# Reshaping a minibinder for a Corynebacterium helix-turn-helix protein

Our target is a helix-turn-helix domain-containing protein from Corynebacterium, possibly just one domain of it: MTPEPLTRYYTVNDVAHILGVHPGTVRRWIHQGKMRSVKLRANGEHRISSEEVAAQLTPETPHTAA

Our starting design is an 89-residue minibinder: SMARQIDRLIEEIGRKLKKGIPAKEVDREIRKILRRFRAVPITNKKEGRLLLRSAEIMANVADALKSEAQARQLLGLLGQNVARFAASQ

Predicted complex (target, then binder):
């Protein structure tokens, strides 16, 4: 097993800023299953991995659940 | 001046997008641009810090890229963020 570095998970606000959208848009994508996320703390805030952000850069499948 | 330095960054990004860039080089190019941007005297510190943070995150995202198409889109997003910042000045 390979440990995952915590610095490779980002907040909704971070992701929204780099993609040029509002944070509500990112939250909507997560709710719709178009973007995967995890919750790393009890406060329930979403975190998005570097790999998932990179997946947004493939126009053919940017929002697929597969 | 700040405006000139930002314009040069935008032009450099545009040239890289036109010629294409291998995915493994995107990380290095983003970090180079980030060093140049940090030397610019920014009058809007909050907007400048957001741009620098987004560029650092994009550099980390570069490790997950698998194609030149992804690399081109990532560099394009950086260029868009720099241009948006310049328009806000």
């Amino acid at each position: 097993m390979t440990p995952e570095p915590l610095t490779r998970y980002y907040t909704v606000n971070d992701v929204a800023h780099i993609l040029g959208v509002h944070p509500g848009t990112v939250r909507r994508w997560i709710h719709q299953g178009k973007m995967r996320s995890v919750k790393l703390r009890a406060n329930g805030e979403h975190r998005i991995s570097s790999e998932e952000v990179a997946a947004q850069l493939t126009p053919e499948t940017p929002h697929t659940a597969a | 001046s700040m405006a000139r330095q930002i314009d040069r960054l935008i032009e450099e990004i545009g040239r890289k997008l036109k010629k294409g860039i291998p995915a493994k080089e995107v990380d290095r190019e983003i970090r180079k641009i980030l060093r140049r941007f940090r030397a610019v005297p920014i009058t809007n510190k909050k907007e400048g810090r957001l741009l620098l943070r987004s560029a650092e995150i994009m550099a980390n995202v570069a490790d997950a890229l698998k194609s030149e198409a992804q690399a081109r889109q990532l560099l394009g997003l950086l260029g868009q963020n720099v241009a948006r910042f310049a328009a806000s000045q």

The site combines target helix residues, including D14, H17, I18, A54 and L57, with loop residues such as Y10. The binder meets it with helices 3 and 4. All structures, and the effect of every sequence change, are computed rather than measured.

Each candidate is built on and compared with the template, our best design so far. Residues belong to the binder unless marked as the target's.

## R to K at position 53, N to L at 60, A to L at 64

Do these helix 3 replacements strengthen binding to the target?

Result: No, predicted binding gets weaker. K53 keeps the salt bridge to target D14, and L64 extends alanine's contact with target E51 to target S50 and A54. But L60 rests against target R8 and cannot make asparagine's hydrogen bond to target Y10, a loss that may outweigh the added packing.

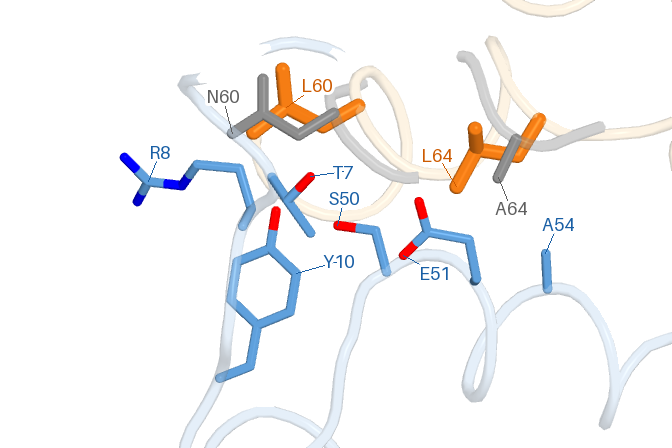
A to L at position 64 and N to L at 60 near target R8, Y10 and E51, with old side chains gray, new ones orange and target residues blue. In every panel, a dashed line is a polar contact in that particular model; the text follows the consensus of the predictions, so the two can differ.

## L to N at position 50, L to Y at 65, Q to I at 73

Suppose we swap in this trio. Is that an upgrade for binding?

Result: No, a large predicted downgrade. In the template, L50 lies against target H17, Q73 meets target L57, and the loop residue L65 grazes target A54 and L57. The candidate has no reliable placement on the target, so contacts cannot identify the cause.

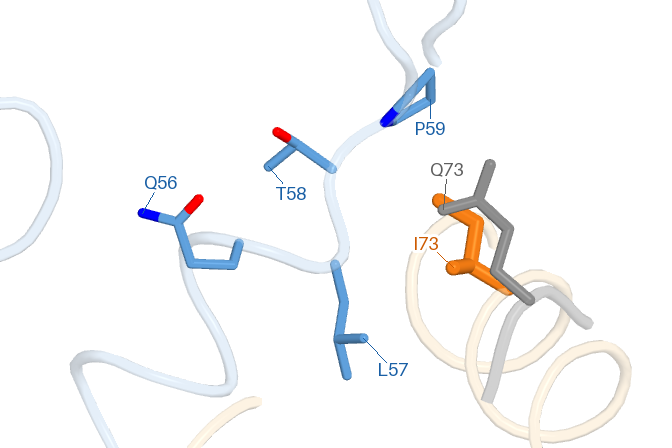
Q to I at position 73, with target Q56, L57, T58 and P59.

## L to F at position 50, I to L at 57, L to M at 77

If the template acquires these hydrophobic replacements, which way does binding move?

Result: Sharply downward, the prediction says. The template's I57 nestles among target Y10, D14 and I18, while L50 meets target H17 and L77 target L19. No dependable bound arrangement emerges afterward. Since all three stay hydrophobic, side-chain shape may matter here.

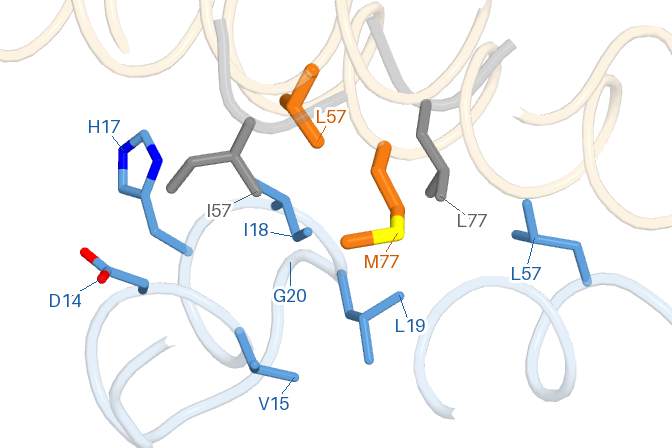
I to L at position 57 and L to M at 77, laid onto the earlier design's pose beside target D14, I18 and L19.

## D to H at position 63, Q to N at 70, Q to R at 73

Does this polar combination strengthen binding?

Result: No, predicted binding gets much weaker, and the new contacts are uncertain. Originally, D63 only brushes target R8, both glutamines touch target L57, and Q70 hydrogen-bonds to the backbone of target A54. Asparagine is one carbon shorter and may not reach that backbone.

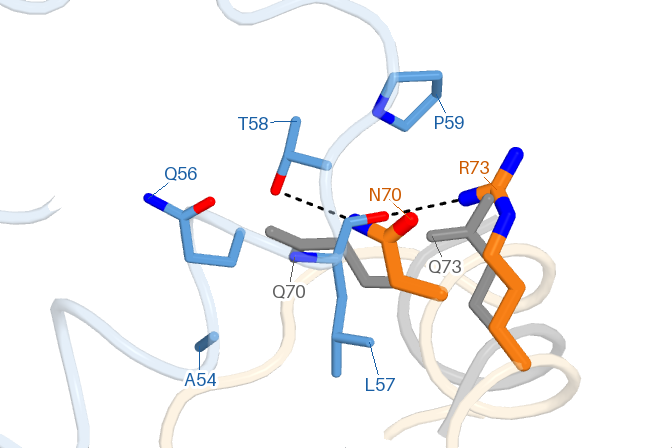
Q to R at position 73 and Q to N at 70, with target A54, L57 and P59.

## D to Y at position 63, Q to I at 70

Suppose tyrosine and isoleucine go in. Is that an upgrade?

Result: No, a steep computed downgrade, with no trustworthy pose. Y63 adds bulk where aspartate hardly reaches target R8. Isoleucine's side chain cannot replace Q70's hydrogen bond to target A54, which again casts suspicion on position 70 without isolating it.

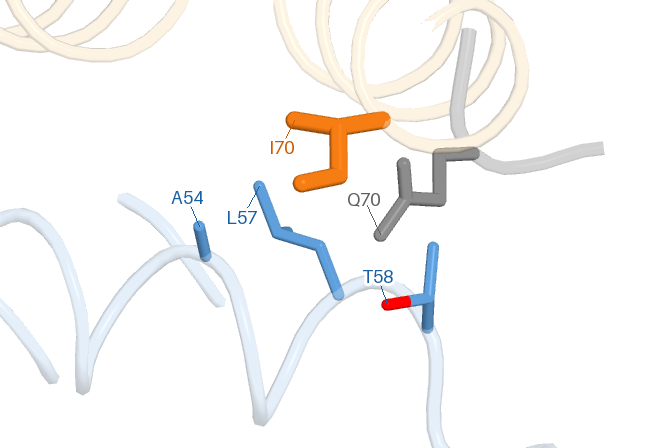
Q to I at position 70, with target A54, L57 and T58.

## L to K at position 50, N to H at 81

Which way does binding move if the template takes on this pair?

Result: Upward, by prediction. On helix 4, N81 only skims target H17 and I18, whereas H81 hydrogen-bonds to the backbone of both and leans on target H17. K50 gives up leucine's steady contact with that histidine. A ring that both packs and bonds makes H81 the likelier contributor, though the two are not tested separately. Both enter the template.

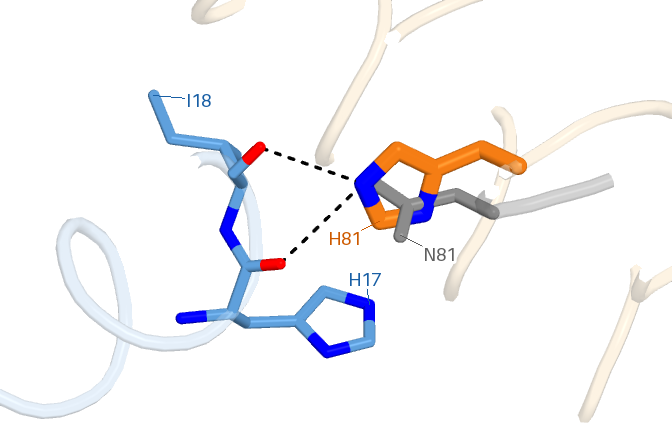
N to H at position 81, with target H17 and I18.

## V to I at position 61, L to E at 77, H to F at 81

Do these replacements strengthen the new template's binding?

Result: No, modelled binding gets far weaker, and the binder cannot be placed with confidence. Isoleucine may crowd V61's spot among target S50, V53 and A54. Glutamate brings charge toward hydrophobic target L19, and phenylalanine cannot make H81's hydrogen bonds. Any of these could contribute.

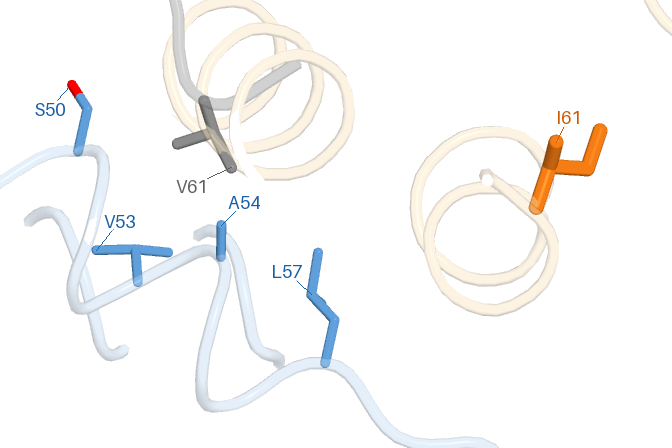
V to I at position 61, laid onto the earlier design's pose beside target S50, V53 and A54.

## A to K at position 23, A to F at 64, R to K at 72

Suppose we introduce two lysines and a phenylalanine. Is that an upgrade?

Result: Yes, a predicted upgrade. Where A64 meets only target E51, F64 spans target P5, L6 and T7 in a loop and target S50 and E51 in a helix. Neighboring D63 also gains contact with target P5. Neither 23 nor 72 steadily touches the target before or after, so the broad ring probably explains the gain. All three carry forward.

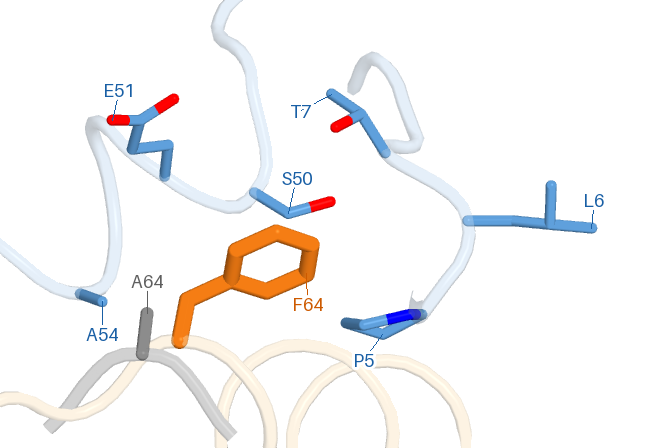
A to F at position 64, with target P5, L6, T7, S50 and E51.

## R to H at position 53, S to G at 67, Q to N at 70

If the template acquires these smaller residues, where does binding go?

Result: Far downward in the prediction, and the pose shifts. H53 loses arginine's salt bridge to target D14. N70 loses the backbone bond to target A54 and scarcely reaches target L57. Both side chains may simply be too short. Position 67 makes no steady contact either way, though glycine could loosen its loop.

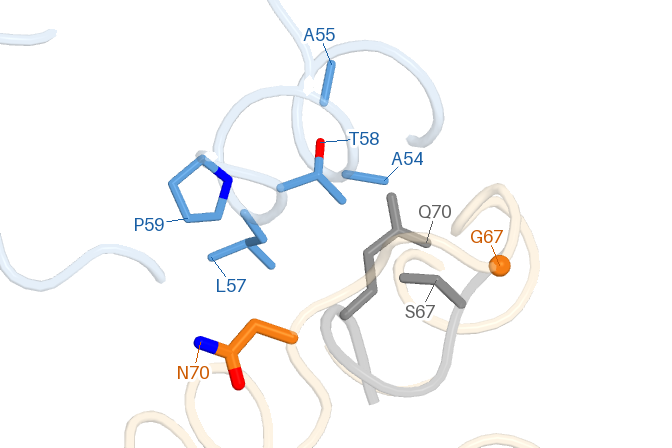
Q to N at position 70 and S to G at 67, with target A54, L57 and T58.

## L to Y at position 65, Q to M at 70, H to L at 81

Does this set strengthen binding?

Result: No, computed binding gets much weaker. Y65 presses more fully on target L57 than leucine does, M70 moves to target P59, and L81 still touches target H17. But the hydrogen bonds from Q70 and H81 to the target backbone disappear, and packing apparently does not compensate.

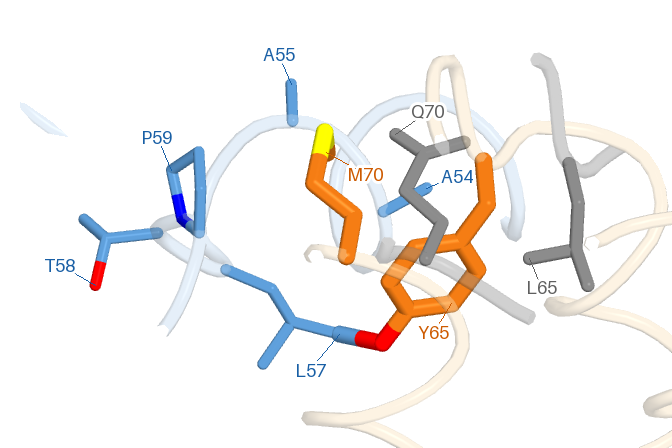
Q to M at position 70 and L to Y at 65, with target A54, L57 and P59.

## F to R at position 64, L to Y at 77

Suppose arginine and tyrosine take these places. Is that an upgrade?

Result: No, a large downgrade is predicted. R64 gains a salt bridge to target E51 and a backbone hydrogen bond to target L6, but loses the ring's packing along target P5, L6 and T7. Y77 settles against target L19 and L57, replacing leucine's glancing contacts. Lost loop packing or extra bulk at 77 could be responsible.

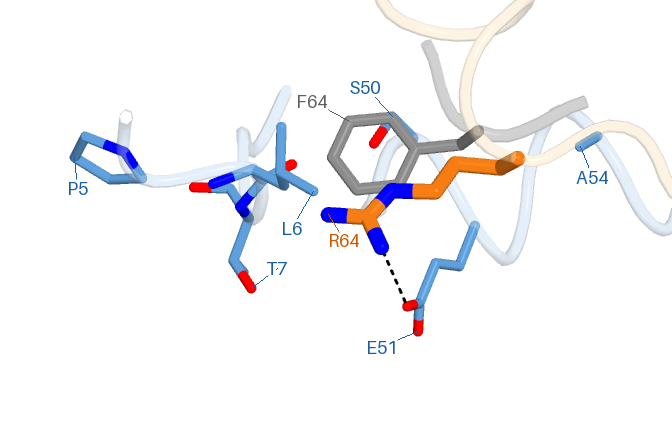
F to R at position 64, with target P5, L6, T7 and E51.

## D to R at position 63, F to W at 64

With these neighbors replaced, which direction does binding move?

Result: Probably nowhere; the prediction stays about flat. W64 keeps most of phenylalanine's contacts, including target P5 and T7, and adds a hydrogen bond to target S50. R63 loses aspartate's contact with target P5. Either large aromatic ring seems to suit position 64, and the template stays unchanged.

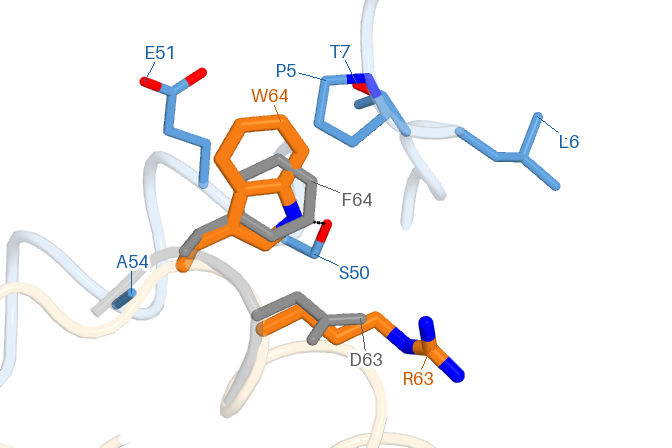
F to W at position 64 and D to R at 63, with target P5, T7, S50 and E51.

## S to V at position 54, L to F at 65, Q to R at 70

Do these larger side chains strengthen binding?

Result: No, predicted binding gets far weaker. F65 packs more broadly than leucine, and R70 forms hydrogen bonds to target T58 and a salt bridge to target E60. Yet Q70's bond to target A54 and S54's to target H17 vanish, with V54 touching target I18 instead. Q73 and L74 also leave target L57. The new contacts appear to be worth less than those they displace.

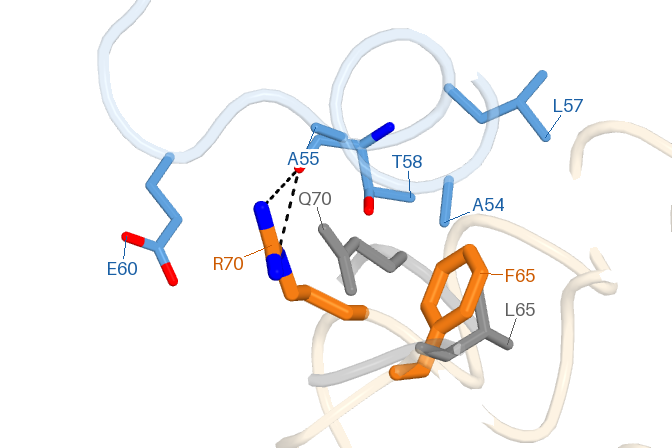
Q to R at position 70 and L to F at 65, with target A54, L57, T58 and E60.

## L to N at position 65, L to I at 77, Q to S at 80

Suppose we make these loop and helix 4 swaps. Is that an upgrade?

Result: No, a severe modelled downgrade, leaving the pose uncertain. In the template, L65 lightly touches target A54 and L57, L77 grazes target I18 and L57, and Q80 has no steady target partner. Such slight contacts do not explain so large a drop.

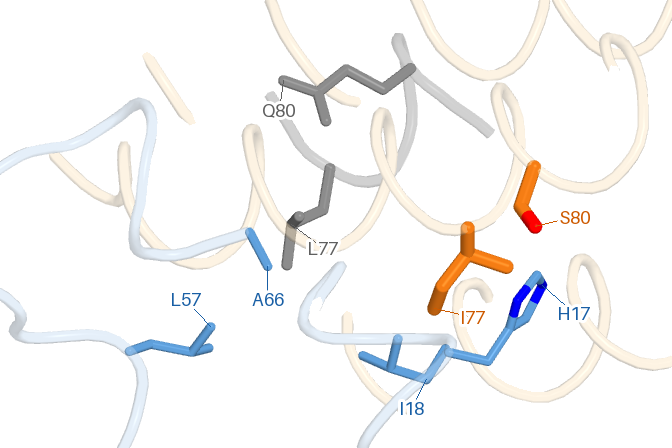
L to I at position 77 and Q to S at 80, laid onto the earlier design's pose beside target H17, I18 and L57.

## D to S at position 63, L to E at 65, L to F at 77

If the template acquires this trio, which way does binding move?

Result: Steeply downward, as computed. F77 gains packing against target L19 and L57, but S63 largely lets go of target P5, and E65 loses leucine's light touch on target A54 and L57. Charge may suit that hydrophobic surface poorly, although the contacts leave the cause open.

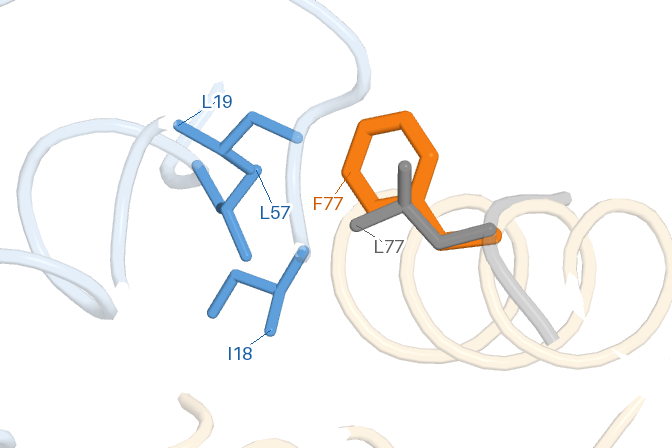
L to F at position 77, with the old binder laid onto the new pose beside target I18, L19 and L57.

## M to F at position 58, N to Q at 60, Q to R at 73

Does this combination strengthen binding?

Result: Yes, it strengthens predicted binding, and all three join the template. Like their predecessors, F58 packs against target I18 and R73 against target L57. Q60 retains the contact with target R8 and hydrogen bond to target Y10, while dropping bonds to target L6 and S50. H81 gains packing on target I18, so a snugger fit there may help, but no single replacement earns the credit. R73's presence here suggests that its companions drove the fourth candidate's decline.

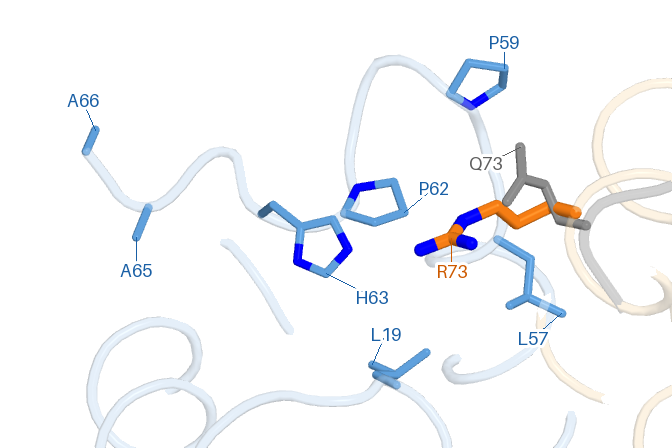
Q to R at position 73, with target L19, L57 and P59.

## The final design and what this target wants

That candidate is the overall best, with far better predicted binding than the start: SMARQIDRLIEEIGRKLKKGIPKKEVDREIRKILRRFRAVPITNKKEGRKLLRSAEIFAQVADFLKSEAQAKRLLGLLGQHVARFAASQ

It carries K23, K50, F58, Q60, F64, K72, R73 and H81.

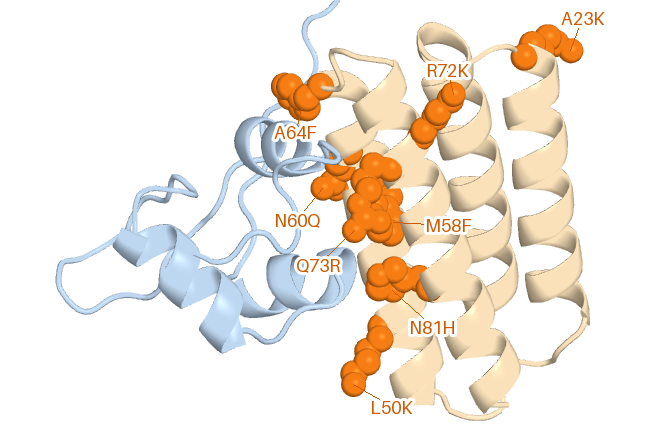
The whole final complex, with the target pale blue, the binder pale orange and side chains that differ from the start as orange spheres.

The predictions favor a hydrophobic center: I57 and F58 against target I18, V61 against target Y10, V53 and A54, and L74 against target L57. At position 64, they favor a large aromatic ring that bridges the target's P5 to T7 loop and its helix at S50 and E51.

Around that center, they favor polar side chains with suitable reach. Q70 bonds to the backbone of target A54, and H81 to that of target H17 and I18. R53 pairs with target D14, S54 with target H17, and an amide at 60 with target Y10.

They disfavor trading those bonds for extra packing or new salt bridges. Every candidate replacing Q70, L65 or L77 fares far worse, always alongside other replacements, so the cautious choice is to keep that glutamine and both leucines.